# Substitutions in a minibinder against a blue copper domain protein

The target is a blue (type 1) copper domain-containing protein from Rhodospirillales.

Target sequence: MKFLCMVSAMFIALNSMAPMGLASESGKIAKPQRLILSLGREGDRKRLFYPDYFAITAGKRYTLIIQNPSLDIHEFDAPGLVASSWSSDVKVLDDIGASAHPIATIVGTPAEIEIRPGGSVEWTFVPVVAGRYDILCDIEDQSGKTHTAMGMKGTIVVN

Starting binder sequence: MIRLRRVRFRIFVYPVLREGGEKVIYLEVEYRDENGRERVEYFRIEVKYDDNGDIVEKRIYFRRQ

Predicted starting complex, target first:
């Protein structure tokens, strides 16, 4: 394992300067509404999202905090919602909880977000297409069964 | 001006337990570049805290592959 460089912050800037991106530089952006999703929970081994349902509004800005307080590896995968949203970034946090600090920012659109026990991220986005969107955890246990197949699935409804 | 393509990325977060007032987080980011090739970036993030729990130092090491 090689580590080449020390930098106080690092960003992966993969967005193009799309025509709509220029407008955001000149205007104020409303603070995102914060939502919290736990991948599993502390104190049990059930393969579930907590909560497993959100209702959100198209055109509104959200920050979804995705955290893993459990003892098992989990994943946030919401391909329909991601494909129907404008994504700003994913920030990696140093811990779970209200005192957590952002320590890295990846600018762009996430696909799967895999988080080992104790990890936490924030995804900031604007949903743009009303619909019902699944959230899934496709991590397999030792039997080859996915956590989704064990009941780890949820729904985000965009109105 | 260089125009960057929007890229979908997978992210893997691996925290290590805090020891001695320090924390280490490994981060893997996988994405496709503008030519359709898969790229993987690995980071090791070291964070130091003061007695109040505030960050006083952050170091980021990375390796491409």
């Amino acid at each position: 394992m090689k580590f080449l460089c020390m930098v106080s912050a690092m960003f992966i800037a993969l967005n193009s300067m799309a025509p709509m991106g220029l407008a955001s530089e000149s205007g104020k952006i409303a603070k995102p509404q914060r939502l919290i999703l736990s991948l599993g929970r502390e104190g049990d081994r059930k393969r579930l999202f907590y909560p497993d349902y959100f209702a959100i509004t198209a055109g509104k800005r959200y920050t979804l905090i995705i955290q893993n307080p459990s003892l098992d590896i989990h994943e946030f995968d919401a391909p329909g919602l991601v494909a129907s949203s404008w994504s700003s970034d994913v920030k990696v946090l140093d811990d779970i909880g209200a005192s957590a600090h952002p320590i890295a920012t990846i600018v762009g659109t996430p696909a799967e977000i895999e988080i080992r026990p104790g990890g936490s991220v924030e995804w900031t986005f604007v949903p743009v297409v009303a619909g019902r969107y699944d959230i899934l955890c496709d991590i397999e246990d030792q039997s080859g069964k996915t956590h989704t197949a064990m009941g780890m699935k949820g729904t985000i409804v965009v109105n | 001006m260089i125009r960057l393509r929007r890229v979908r990325f997978r992210i893997f977060v691996y925290p290590v337990l805090r020891e001695g007032g320090e924390k280490v987080i490994y981060l893997e980011v996988e994405y496709r570049d503008e030519n359709g090739r898969e790229r993987v970036e690995y980071f090791r993030i070291e964070v130091k805290y003061d007695d109040n729990g505030d960050i006083v130092e952050k170091r980021i090491y990375f390796r491409r592959q």

All structures and binding outcomes here are computed rather than measured.

## I11N/I25M/I45Y

Binder Ile11, on strand 2, pairs its backbone with target Glu112 and Glu114 and packs against Ile113. Binder Ile25 touches target Asp94 and, like binder Ile45, target Ile103. With I11N/I25M/I45Y, the binder should bind far less avidly than the starting sequence.

Met25 and Tyr45 keep those contacts, but the pose shifts, and Asn11 and nearby binder Phe9 lose their backbone hydrogen bonds. A polar residue in a hydrophobic site is the likely culprit, though I11N is not isolated.

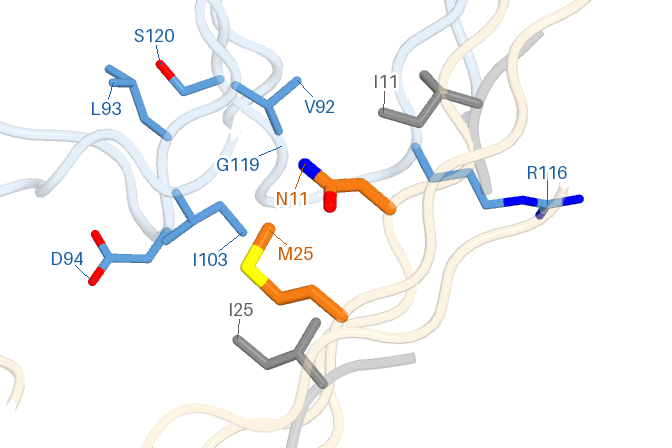
I11N and I25M near target Asp94, Ile103 and Arg116, with old side chains gray, new ones orange and target residues blue. These views use one predicted model apiece and draw its polar contacts as dashes; the discussion ignores those that don't recur across predictions.

## F12K/I45V/F62D

Binder Phe12 rests on target Glu114 and binder Ile45 on target Ile103, while Phe62 on strand 5 has no stable contact. For F12K/I45V/F62D, the predicted verdict is neutral, and the starting sequence stays.

Despite a shifted pose, Lys12 and Val45 keep the same partners, which may explain the tolerance.

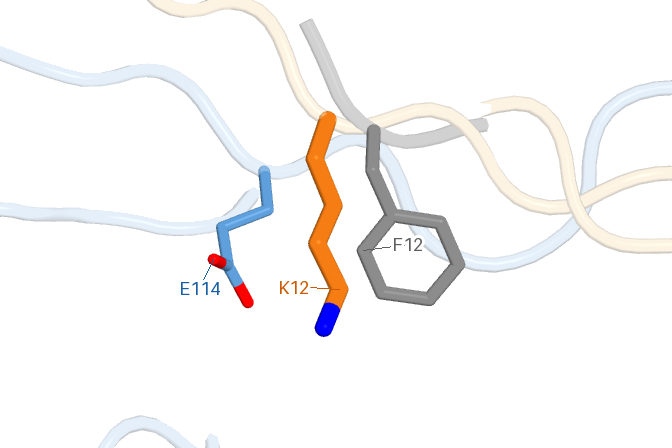
F12K beside target Glu114.

## R6P/R59E/R63L

Binder Arg6, on strand 1, grazes target Thr109; Arg59 and Arg63, on strand 5, make no lasting contact. The R6P/R59E/R63L variant is a weaker predicted binder than the starting sequence.

Pro6 has no steady partner, Glu59 brushes target Lys2, and binder Pro15 leaves target Arg116. Proline may distort the strand, but the substantial loss of positive charge could also matter.

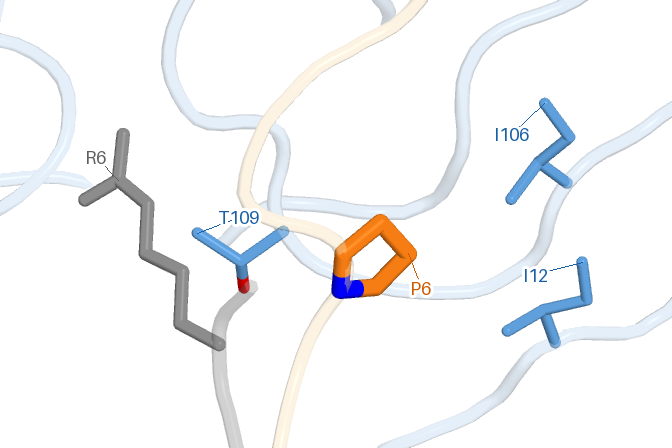
R6P with target Ile12, Ile106 and Thr109.

## I11L

I11L reshapes the binder side chain lying against target Ile113. Against the starting sequence, predicted binding is stronger, so this variant becomes the parent sequence, on which further substitutions are made.

Leu11 preserves the backbone pairing and Ile113 contact and also reaches target Ile106. The pose shifts, bringing binder Met1 onto target Pro102 and Ala104. Moving the branch one carbon outward probably fits this hydrophobic patch better.

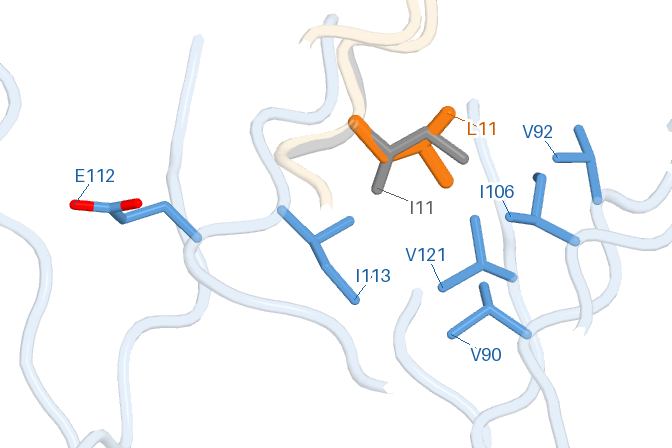
I11L among target Val90, Val92, Ile106 and Ile113.

## I2L/Y14E/I25F

Binder Ile2 now packs against target Ala104 and pairs with the backbone of Thr105. Binder Tyr14 meets target Arg116, and Ile25, on strand 3, meets target Asp94 and Ile103. I2L/Y14E/I25F gives a tighter modelled binder, and all three substitutions join the parent sequence.

Each keeps its partners, while binder Val13 gains packing with target Val92 and binder Lys58 loses it with Ile103. Glu14 may complement the arginine's charge and Phe25 may cover more surface, but their contributions cannot be separated.

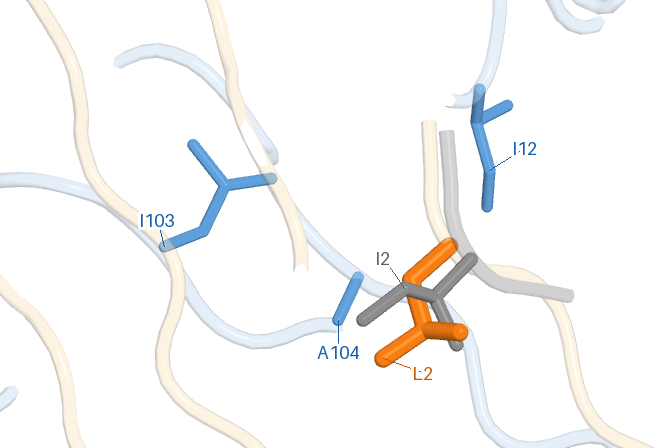
I2L with target Ile12, Ile103 and Ala104.

## V13I

Binder Val13 touches target Val92 and pairs with the backbone of Glu114 and Arg116. With V13I, the binder should bind less avidly than the parent sequence.

The hydrogen bonds survive, but Ile13 contacts target Val121 instead of Val92, and binder Met1 moves to target Val107. The site seems to suit the smaller valine.

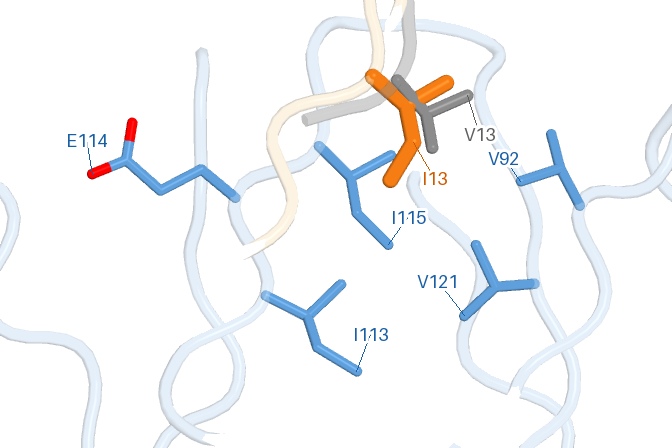
V13I among target Val92, Glu114 and Val121.

## L2T/R5F/Y49Q

Binder Leu2 holds target Ala104 and Thr105, binder Arg5 grazes target Val107, and binder Tyr49 packs and hydrogen-bonds with target Asp94. For L2T/R5F/Y49Q, the computed verdict is strongly unfavorable.

Gln49 retains the hydrogen bond, but binder Met1, Thr2 and Phe5 disengage as the pose shifts. This suggests a loosened first strand, without singling out one substitution.

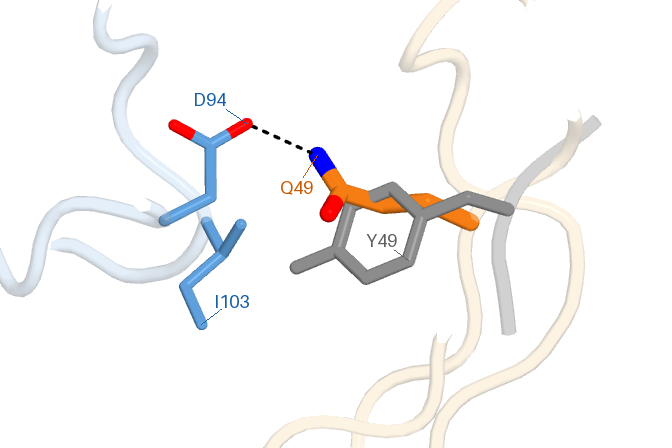
Y49Q beside target Asp94 and Ile103.

## F12I

In the parent sequence, binder Phe12 only brushes target Glu114. The F12I variant is predicted to be a weaker binder.

Ile12 packs against Glu114, and binder Arg10 switches its salt bridge from target Glu112 to Glu114. That rearrangement may cost more than the closer packing returns.

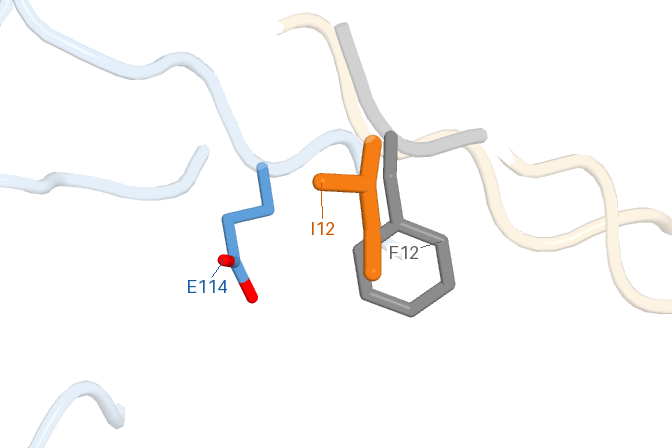
F12I beside target Glu114.

## K58I

K58I replaces a lysine on binder strand 5 that initially touched target Ile103 but now has no stable partner. Against the parent sequence, predicted binding is far weaker.

The variant cannot be placed reliably on the target, so there are no contacts to explain the loss.

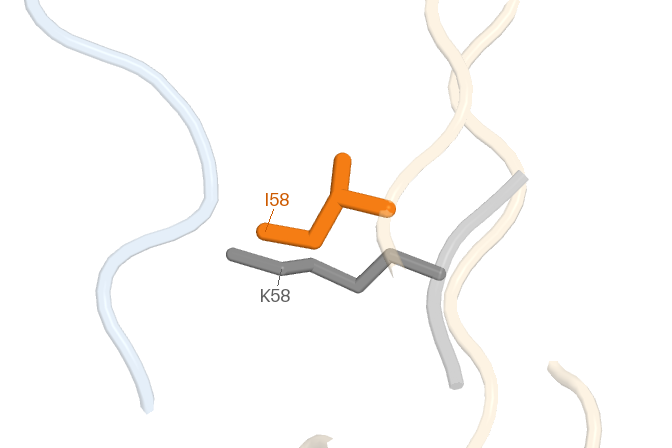
K58I, with no target residue close enough to draw.

## R8W

Binder Arg8, in the loop before strand 2, lies against target Thr109 and Ala111. R8W gives a binder modelled to be about as tight as the parent sequence, which is retained.

Trp8 touches the same residues, suggesting that this site neither needs the charge nor rewards a large ring.

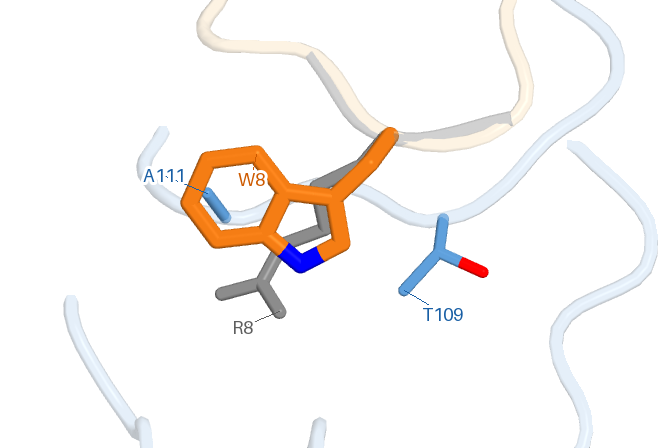
R8W with target Thr109 and Ala111.

## I45K

Binder Ile45, on strand 4, packs against target Ile103. With I45K, the binder should bind far less avidly than the parent sequence.

Lys45 still touches Ile103 and even hydrogen-bonds to its backbone, while binder Arg8 loses target Thr109. Desolvating a charge beside a hydrophobic residue probably outweighs the new bond, consistent with the earlier tolerance of valine.

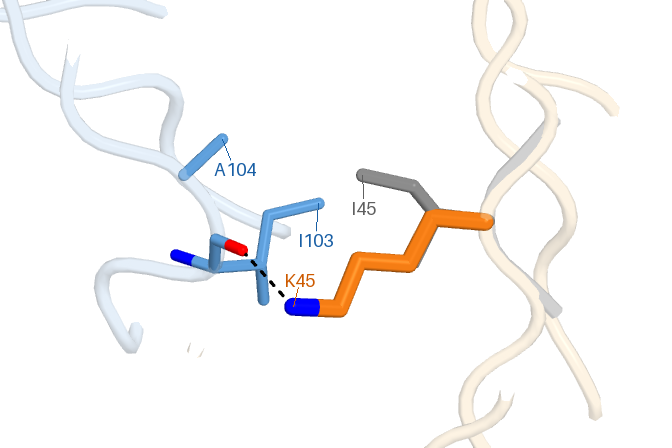
I45K beside target Ile103 and Ala104.

## R5M

Binder Arg5 makes only glancing contact with target Val107. For R5M, the predicted verdict is unfavorable.

Met5 finds no steady partner, the pose shifts, and binder Met1 leaves target Pro102 through Ala104. Arginine may help position strand 1 indirectly, which would also fit the variant containing R5F.

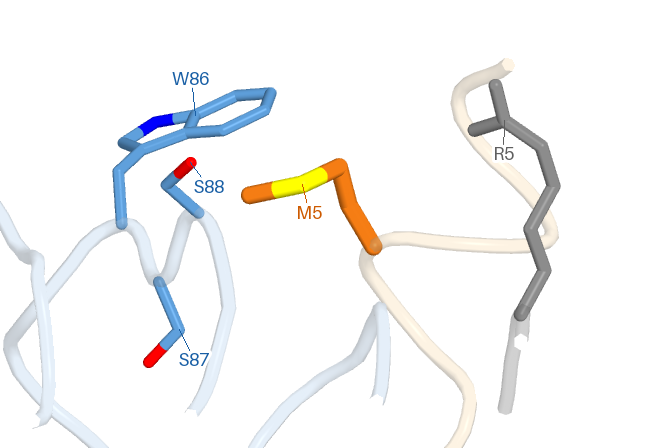
R5M with target Trp86, Ser87 and Ser88.

## L2D/V13N/R59F

Binder Leu2 and Val13 both pair with the target backbone, packing against target Ala104 and Val92 respectively; binder Arg59 has no stable contact. The L2D/V13N/R59F variant is expected to be a far weaker binder than the parent sequence.

Asp2 disengages, and Asn13 merely grazes target Pro117 and Gly118. Polar side chains at two hydrophobic sites plausibly undo both stretches of pairing, though none of the substitutions is tested alone.

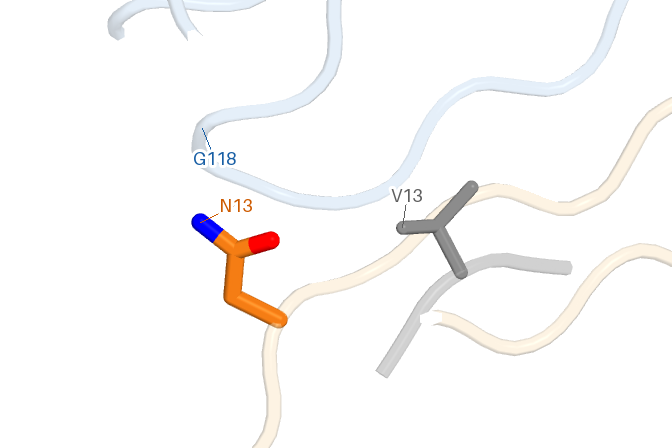
V13N near target Gly118.

## F9W

F9W enlarges binder Phe9, which nestles among target Val90, Ile106, Gly108, Thr109 and Pro110 and makes backbone hydrogen bonds to Thr109 and Ala111. Against the parent sequence, computed binding is far weaker.

Trp9 keeps most of the packing but loses Gly108, and its backbone bonds to target Glu112 instead. The indole is probably too bulky to preserve the original pairing.

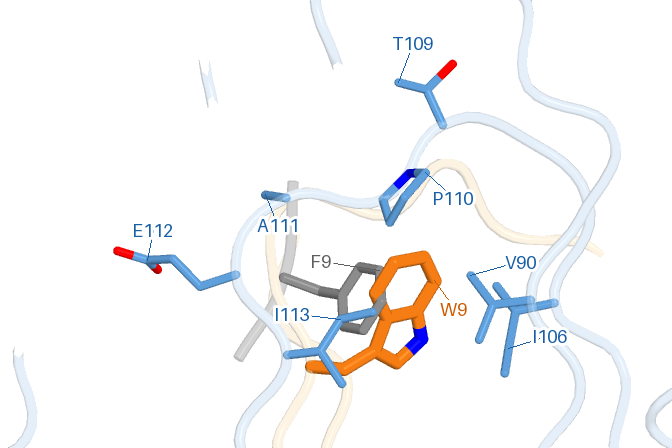
F9W among target Val90, Ile106, Thr109 and Pro110.

## R59Y

Binder Arg59, on strand 5, has no persistent partner on the target. R59Y gives a looser modelled binder than the parent sequence.

Tyr59 has no partner either, so the contacts leave this result unexplained.

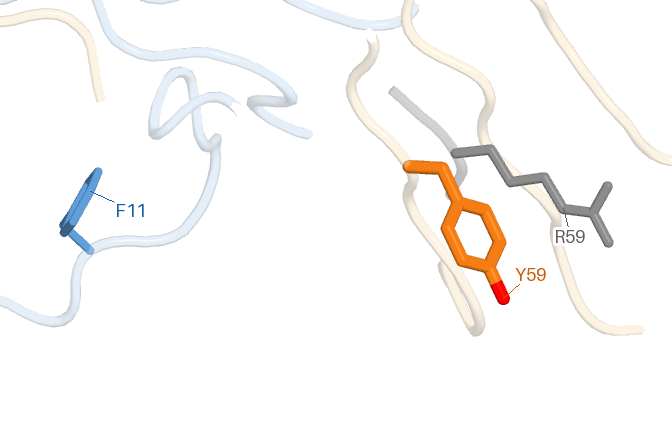
R59Y with target Phe11.

## M1G/F12I/R18M

Binder Met1 covers target Pro102 through Ala104, binder Phe12 brushes target Glu114, and binder Arg18 makes no stable contact. With M1G/F12I/R18M, the binder should bind about as avidly as the parent sequence, which stays.

Gly1 only grazes target Ile103, Ile12 packs against Glu114, and Met18 remains unengaged. Because F12I alone is unfavorable, the other substitutions may compensate, and Met1's packing appears dispensable here.

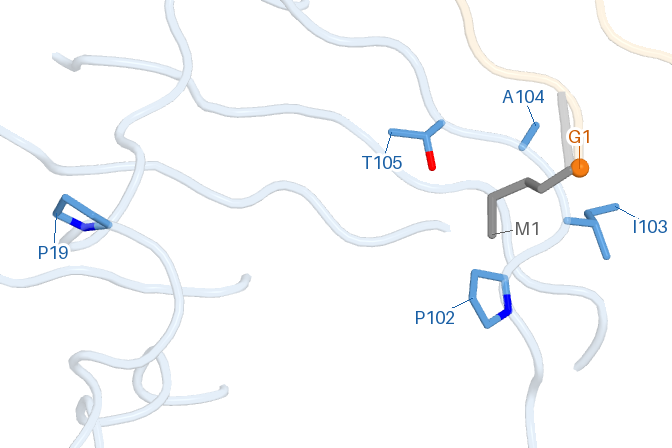
M1G near target Pro102, Ile103 and Ala104.

## I2L/I11L/Y14E/I25F and what the target wants

The best design carries I2L/I11L/Y14E/I25F. It is predicted to bind far better than the starting sequence, with a confidently modelled interface.

Final binder sequence: MLRLRRVRFRLFVEPVLREGGEKVFYLEVEYRDENGRERVEYFRIEVKYDDNGDIVEKRIYFRRQ

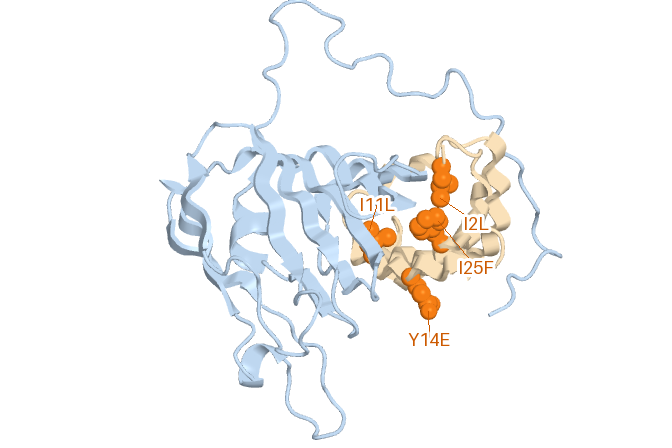
The final complex, with the target pale blue, the binder pale orange and the substituted side chains as orange spheres.

The predictions favor backbone pairing along two stretches: binder strand 1 with target Thr105 and Val107, and strand 2 with target residues from Thr109 to Arg116. Closely fitted hydrophobic side chains support the latter, with phenylalanine preferred to tryptophan at binder position 9, leucine to isoleucine at 11, and valine to isoleucine at 13.

Around this core, they favor binder Leu2, Glu14 and Phe25 as a set, and a nonpolar residue at 45 against target Ile103. The best design also keeps polar links from binder Arg10 to target Glu112, Lys23 to target Asp94 and Asp95, and Tyr49 to target Asp94.

The predictions argue against lysine at binder position 45 and, from combined substitutions only, polar residues at 2, 11 and 13. They also favor keeping binder Arg5, Lys58 and Arg59, whose replacement weakens predicted binding despite their having little or no direct contact with the target.